Q: The target is antibiotic biosynthesis monooxygenase from Pseudomonadota: MFKPLIAAVTLALAGGARAQPVVLINPFEVSPGQEEVALRAWEQSAEFLAKQPGYRSTRLHRALLSNARFTFINVAEWDSMEAFEMATRAMQGERREPPPEGVKSNPALYQVIRN
The starting nanobody, numbered sequentially, is: EVQLVESGGGLVQPGGSLRLSCAASGRTSSIYGMAWFRQAPGQEREFVAGIDFSNGNILYADSVRGRFTNSRDNSKNTLYLQMNSLRAEDTAVYYCAARTWWWNGLLELSSLYDYWGQGTLVTVSS

This is the structural model for those sequences.
Amino acid sequence: MFKPLIAAVTLALAGGARAQPVVLINPFEVSPGQEEVALRAWEQSAEFLAKQPGYRSTRLHRALLSNARFTFINVAEWDSMEAFEMATRAMQGERREPPPEGVKSNPALYQVIRN
Amino acid sequence: EVQLVESGGGLVQPGGSLRLSCAASGRTSSIYGMAWFRQAPGQEREFVAGIDFSNGNILYADSVRGRFTNSRDNSKNTLYLQMNSLRAEDTAVYYCAARTWWWNGLLELSSLYDYWGQGTLVTVSS
């Protein structure tokens, strides 16, 4: 991996203050009746990721109203892009179960631009 | 324990076409996404096109959208890249990559691909 890995490593080394925290936001569309399956799958991933270097936090949110498109939204904070990438590669090595049927996730990476 | 072998590269004139193939073997049932990356001399490797197997979404880099078509043949575990309207700036070694990561999205992050082919050279020159 040289483009994002090299750039990410270089950013972390060359400018520790420039290595910005990243936020993974992962909305889940969950078919009716599949909520508990989705929660168990999430808990397994969260338990693993919480042990990884650069992990800051994760909070899973449940929709309050039934018309929300996403049943759950996970918001996870990481020290840097590099930390997130290393943690996700480590999780891939654990031989994860296939995604549960009826659960669709759409993760993307963000950074805070306003407080 | 996934192996990827690319083929189909070659020399072609501007405006021409090539079709790249990537044959996957080994534990192919563990693959949740595949992508093409490319690297020109003196440049960093860049994302070209990818398919997320969990939802069927296909993503293209802006520079190739409309000219390249990414597809796969499930019965042969083969990923294809149809490259049309080729330009000199498409000259690069093209790499096939596969990931056992089941999340949707994040197709552009090369660090999330754990299996890579050896590459196939595409040269676009008059």
């Amino acid at each position: 991996m040289f483009k994002p890995l090299i750039a990410a490593v270089t950013l972390a080394l060359a400018g520790g203050a420039r290595a910005q925290p990243v936020v993974l936001i992962n909305p889940f569309e969950v078919s009716p009746g599949q909520e508990e399956v989705a929660l168990r799958a999430w808990e397994q991933s969260a338990e693993f990721l919480a042990k990884q270097p650069g992990y800051r936090s994760t909070r899973l949110h449940r929709a309050l109203l039934s018309n929300a498109r996403f049943t759950f939204i996970n918001v996870a904070e990481w020290d840097s892009m590099e930390a997130f990438e290393m943690a996700t590669r480590a999780m891939q090595g654990e031989r994860r179960e296939p995604p549960p049927e009826g659960v669709k996730s759409n993760p993307a990476l963000y950074q805070v631009i306003r407080n | 324990e996934v192996q990827l072998v690319e083929s189909g590269g070659g020399l072609v004139q501007p405006g021409g076409s090539l079709r790249l193939s990537c044959a996957a073997s080994g534990r192919t049932s563990s693959i949740y996404g595949m992508a093409w990356f490319r690297q020109a001399p003196g440049q960093e490797r860049e994302f070209v096109a990818g398919i997320d197997f969990s939802n069927g979404n296909i993503l293209y880099a802006d520079s190739v959208r409309g000219r390249f078509t990414n597809s796969r043949d499930n019965s042969k575990n083969t990923l294809y890249l149809q490259m049309n309207s080729l330009r000199a700036e498409d000259t690069a070694v093209y790499y096939c990559a596969a990931r056992t990561w089941w999340w949707n999205g994040l197709l552009e992050l090369s660090s999330l691909y754990d299996y890579w082919g050896q590459g196939t050279l595409v040269t676009v020159s008059s």

A: All structures and binding effects here are predicted by computation, not measured in a laboratory.

Q: Is it worth changing serine 111 to alanine and tyrosine 113 to asparagine in the binder's CDR3?

A: Not for binding; no change is expected. Ala111 gives up serine's hydrogen bond to target Glu85, but its backbone bonds to target Arg89, perhaps compensating. Position 113 only grazes Arg89 either way. The starting design remains the template, the best so far.

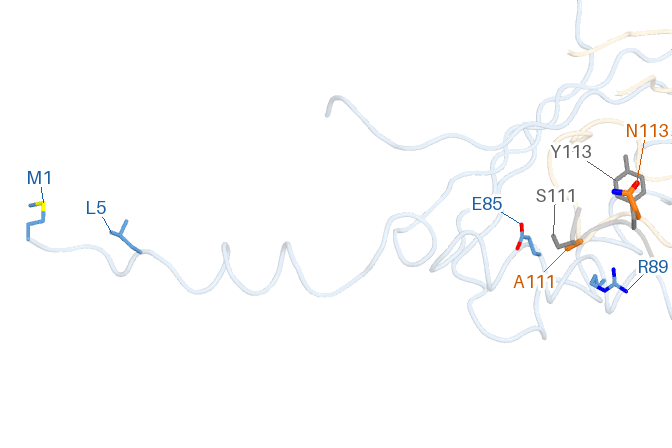
Serine 111 to alanine and tyrosine 113 to asparagine near target Glu85 and Arg89, with old side chains gray, new ones orange and target residues blue. In every panel, a dashed line is a polar contact in that particular model; a bond that most other predictions lack is treated as absent in the text.

Q: Does serine 110 to asparagine with tyrosine 113 to proline make a poorer binder?

A: Yes, a far poorer one is predicted. The original residues hardly touch the target, yet this mutant has no reliably modelled placement. Proline restricts the backbone and might distort CDR3 here, but either mutation could be responsible.

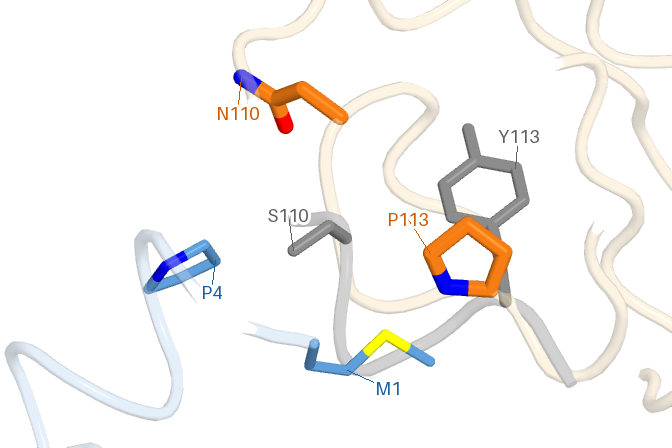
Serine 110 to asparagine and tyrosine 113 to proline, overlaid on the template's pose, with target Met1 and Pro4.

Q: How is binding affected by serine 110 to proline with tyrosine 113 to leucine?

A: Predicted binding improves greatly, and this becomes the template. Pro110 makes no lasting contact, and Leu113 still only brushes target Arg89. Elsewhere, binder Asn55 gains a hydrogen bond to the backbone of target Ser105, binder Trp103 trades target Leu24 for Ser45, and binder Leu112 reaches target Thr88. The pair may act by shaping the loop.

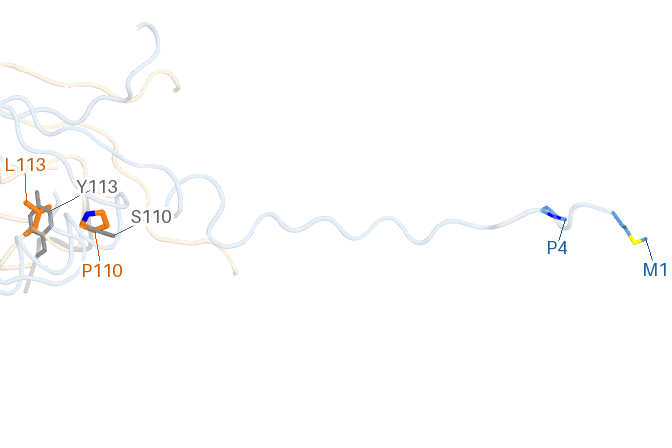
Serine 110 to proline and tyrosine 113 to leucine, with target Met1 and Pro4.

Q: Does tyrosine 32 to valine, in CDR1, bind more tightly or more loosely?

A: Neither; it is predicted to bind about as well. Tyrosine rests on target Pro99, which the shorter valine misses. Binder Trp103 picks up that proline, possibly covering the loss.

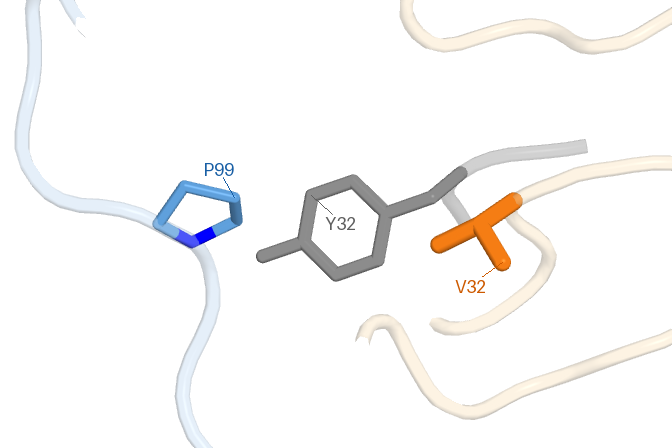
Tyrosine 32 to valine, with target Pro99.

Q: Should I expect asparagine 104 to aspartate with leucine 106 to valine to boost binding?

A: No, expect no change. Asp104 keeps the hydrogen bond to target Asn26 and the contact with Leu24, but leaves Phe84. Val106 keeps target Phe84 while losing Pro107 and Leu109. The binder's own Leu109 and Leu112 now meet Phe84, which may offset this.

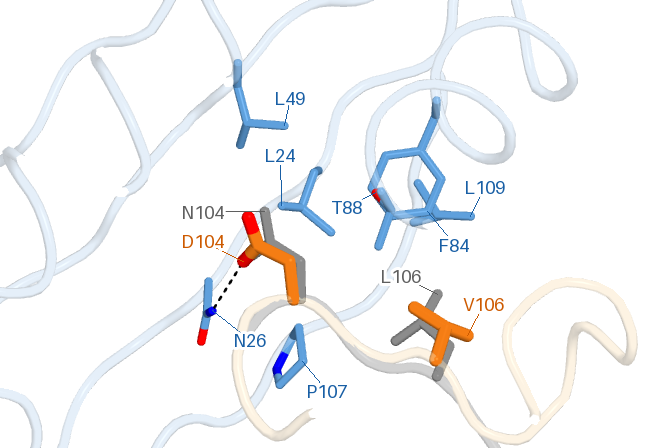
Asparagine 104 to aspartate and leucine 106 to valine, with target Leu24, Asn26, Phe84 and Pro107.

Q: True or false: tryptophan 101 to serine, in CDR3, would outperform the template.

A: True, better binding is predicted, and this becomes the template. Tryptophan lies against target Met91, Gln92 and Arg95, while serine keeps only Gln92. Lost contact doesn't explain a gain, though the bulky ring may be an awkward fit.

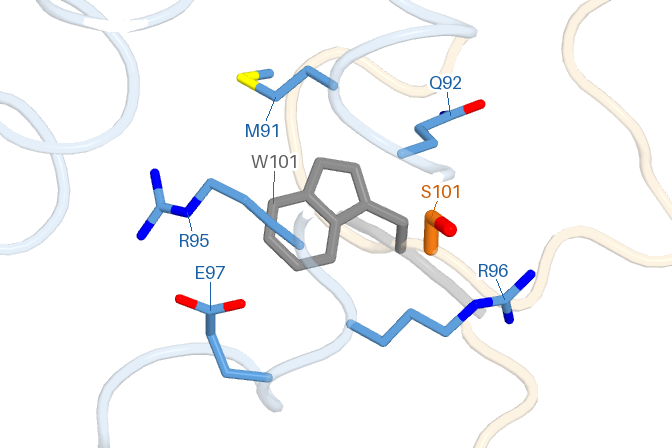
Tryptophan 101 to serine, with target Met91, Gln92 and Arg95.

Q: Is serine 101 to tryptophan with tryptophan 102 to arginine worthwhile?

A: Probably not; binding is predicted to fall. Trp101 regains target Met91. Trp102 covers target Pro99, Pro100, Val103 and Ser105, whereas arginine leans on Pro99 and hydrogen-bonds to the backbone of Pro100 and Val103. The binder also shifts. Restoring Trp101 undoes a gain, so arginine's share is unclear.

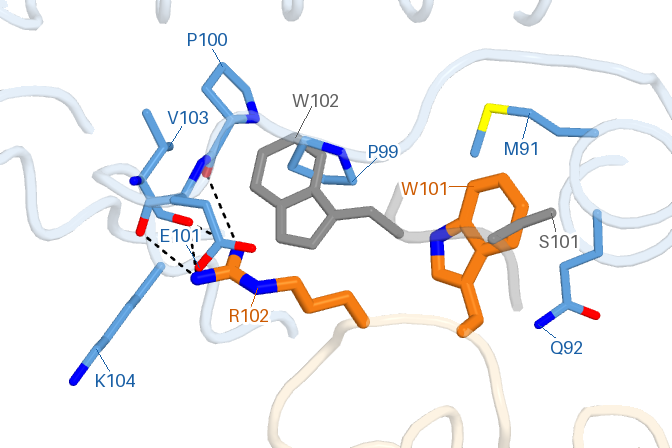
Serine 101 to tryptophan and tryptophan 102 to arginine, with target Met91, Pro99, Pro100 and Val103.

Q: Is the mutant with serine 54 to glutamine and leucine 112 to valine a poorer binder?

A: Yes, far poorer in the prediction. In CDR2, Ser54 skims target Lys104; glutamine instead hydrogen-bonds to target Ser105, whose bond to binder Asn55 disappears. Val112 keeps target Glu85 and Thr88 and adds a backbone bond to Gln92, but loses Arg89. Either the shorter side chain or the rearranged bonding could be costly.

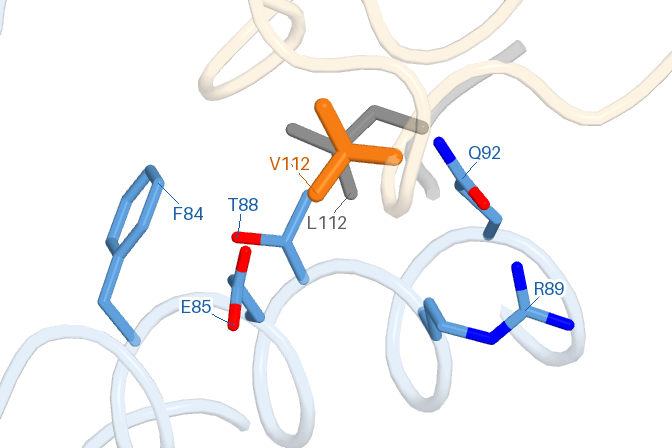
Leucine 112 to valine, with target Glu85, Thr88, Arg89 and Gln92.

Q: What do asparagine 104 to serine and leucine 109 to tyrosine do to binding?

A: Predicted binding drops sharply. Asn104 sits against target Leu24 and Phe84, while serine only brushes Phe84, Thr88 and Met91. Tyr109 keeps target Met81 but exchanges Glu85 for the target's Leu109. Serine may underfill its site, or tyrosine may be too bulky.

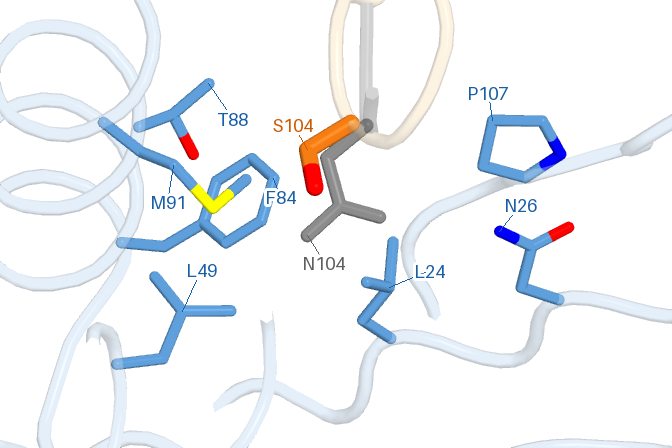
Asparagine 104 to serine, with target Leu24, Phe84, Thr88 and Met91.

Q: With glycine 105 to aspartate and leucine 106 to phenylalanine, is binding tighter or looser?

A: Much looser, as modelled. Gly105 grazes target Gln92 and Pro107, while aspartate finds no stable partner. Phe106 adds target Leu24 and Ala108 to leucine's contacts, but the binder moves and its Asn55 and Trp102 lose target Ser105. The loop may need glycine's flexibility, or lack room for the ring.

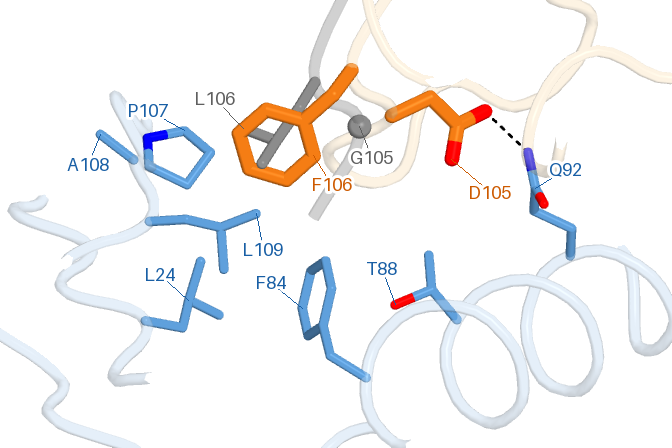
Glycine 105 to aspartate and leucine 106 to phenylalanine, with target Leu24, Phe84, Pro107 and Ala108.

Q: Should tryptophan 103 to tyrosine with leucine 109 to tyrosine boost binding?

A: No, expect a steep decline. Trp103 nestles among target Phe28, Ala41, Trp42, Ser45 and Met91. The smaller tyrosine misses Ala41 and Trp42, suggesting an underfilled, largely hydrophobic pocket. However, Tyr109 again loses target Glu85 and appears in another poor mutant, so it may contribute.

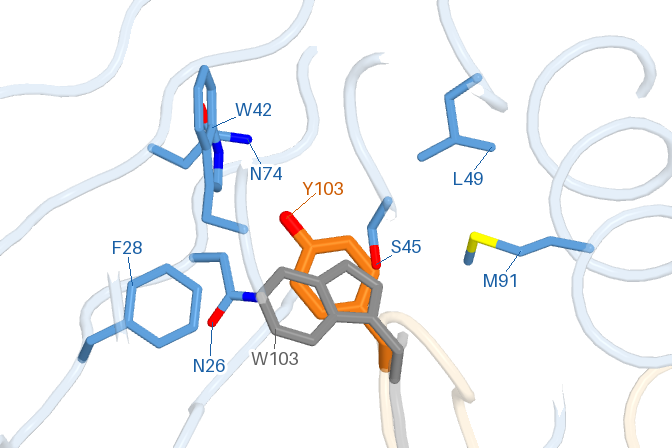
Tryptophan 103 to tyrosine, with target Phe28, Trp42, Ser45 and Met91.

Q: True or false: leucine 112 to isoleucine would beat the template.

A: False, it is predicted to underperform. Isoleucine retains target Glu85, Thr88 and Arg89 and adds a backbone bond to Gln92. But binder Leu109 loses Glu85, and binder Trp102 loses target Ser105. Branching next to the backbone, which valine shares, may unsettle the loop.

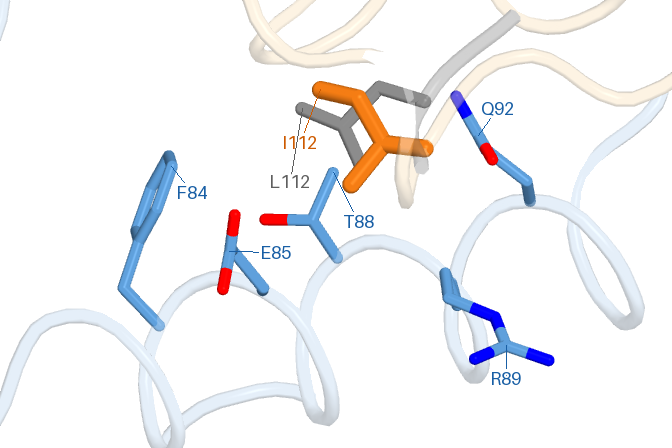
Leucine 112 to isoleucine, with target Glu85, Thr88, Arg89 and Gln92.

Q: Is tyrosine 32 to leucine worth making?

A: Not for binding; no change is expected. Leucine rests on target Pro99 as tyrosine does. Together with the valine result, this suggests the aromatic ring is dispensable.

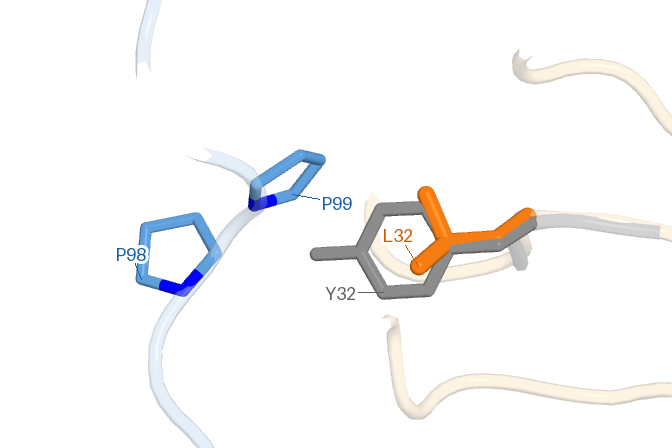
Tyrosine 32 to leucine, with target Pro98 and Pro99.

Q: Does serine 101 to lysine make a poorer binder?

A: Yes, a much poorer one is predicted. Lysine still touches target Gln92, but binder Trp102 loses target Pro100 and Ser105, and binder Asn55 loses its bond to Ser105. A positive charge near target Arg95 may push the loop out of place.

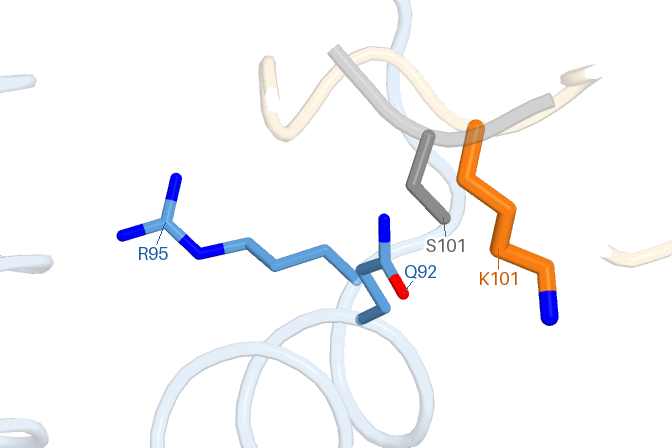
Serine 101 to lysine, with target Gln92 and Arg95.

Q: How does serine 101 to leucine affect binding?

A: Predicted binding is essentially unaffected. Leucine keeps target Gln92 and adds Thr88 without evident benefit. The site seems to accept small or medium uncharged side chains.

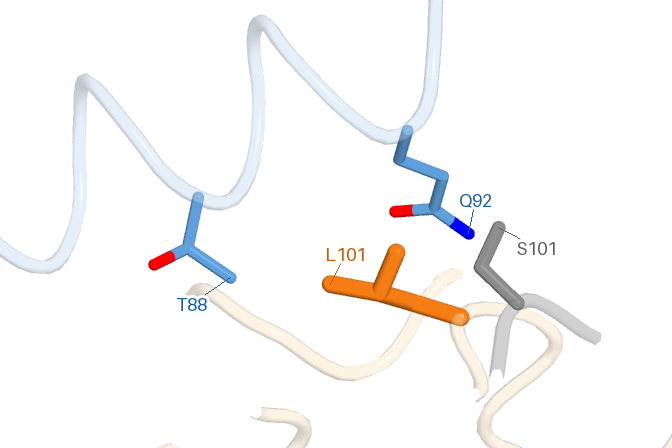
Serine 101 to leucine, with target Thr88 and Gln92.

Q: Does serine 54 to lysine with serine 111 to aspartate tighten or loosen binding?

A: It is predicted to loosen it. Lys54 reaches target Pro99, where serine only skims Lys104. Asp111 loses serine's hydrogen bonds to target Glu85 and Arg89 and puts a negative charge beside Glu85. Repulsion is plausible, though lysine may contribute, and binder Trp103 also loses target Trp42 and Ser45.

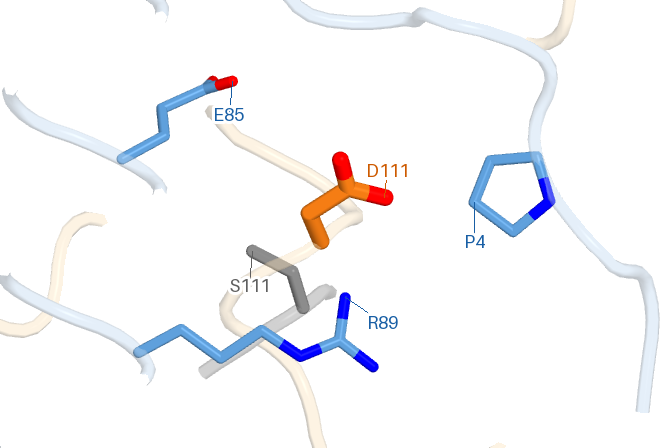
Serine 111 to aspartate, with target Glu85 and Arg89.

Q: Should I expect a boost from aspartate 114 to tryptophan, in CDR3?

A: No, expect no change. Aspartate hardly reaches target Arg96, while tryptophan lies against target Arg89 and Gly93. The contacts don't reveal why this extra packing brings no gain.

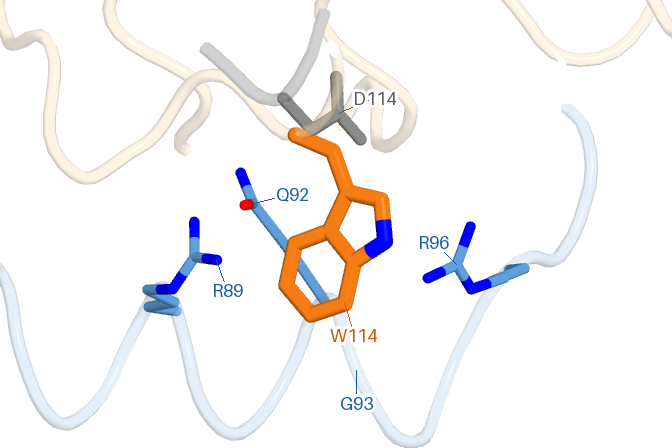
Aspartate 114 to tryptophan, with target Arg89, Gly93 and Arg96.

Q: Which design is best overall?

A: The template carrying serine 110 to proline, tyrosine 113 to leucine and tryptophan 101 to serine. It is predicted to bind far better than the start, with a confidently modelled interface.

Its sequence is: EVQLVESGGGLVQPGGSLRLSCAASGRTSSIYGMAWFRQAPGQEREFVAGIDFSNGNILYADSVRGRFTNSRDNSKNTLYLQMNSLRAEDTAVYYCAARTSWWNGLLELPSLLDYWGQGTLVTVSS

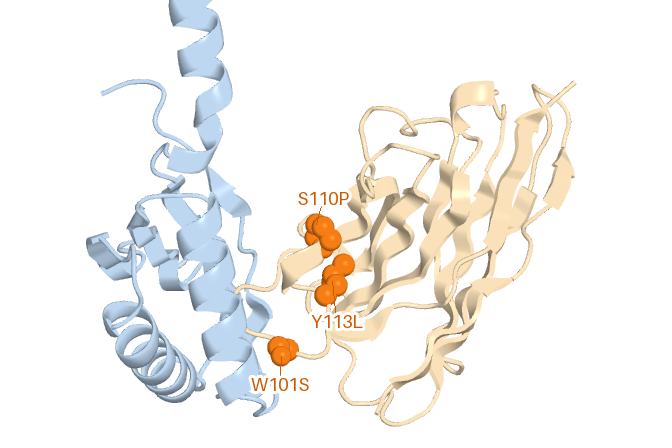
The final complex, with the target pale blue, the binder pale orange and side chains that differ from the start as orange spheres.

Q: What does this target want from a binder?

A: The predictions favor a largely hydrophobic CDR3. Binder Trp102 covers target Pro99, Pro100 and Val103, and binder Trp103 fills the pocket by target Phe28, Trp42 and Met91. Binder Asn104 and Leu106 meet target Phe84, while binder Leu109 and Leu112 line the helix from target Met81 to Arg89. Binder Asn55 and Ser111 supply hydrogen bonds to target Ser105 and Glu85, respectively.

They also favor Pro110 with Leu113, and serine or leucine at binder position 101, while positions 32 and 114 look tolerant. They argue against lysine or tryptophan at 101 and isoleucine at 112. Judged only from paired mutations, other binder choices to treat warily are longer side chains at 54, Arg102, Tyr103, Ser104, Asp105 with Phe106, Tyr109, Asp111, Val112, and Asn110 with Pro113.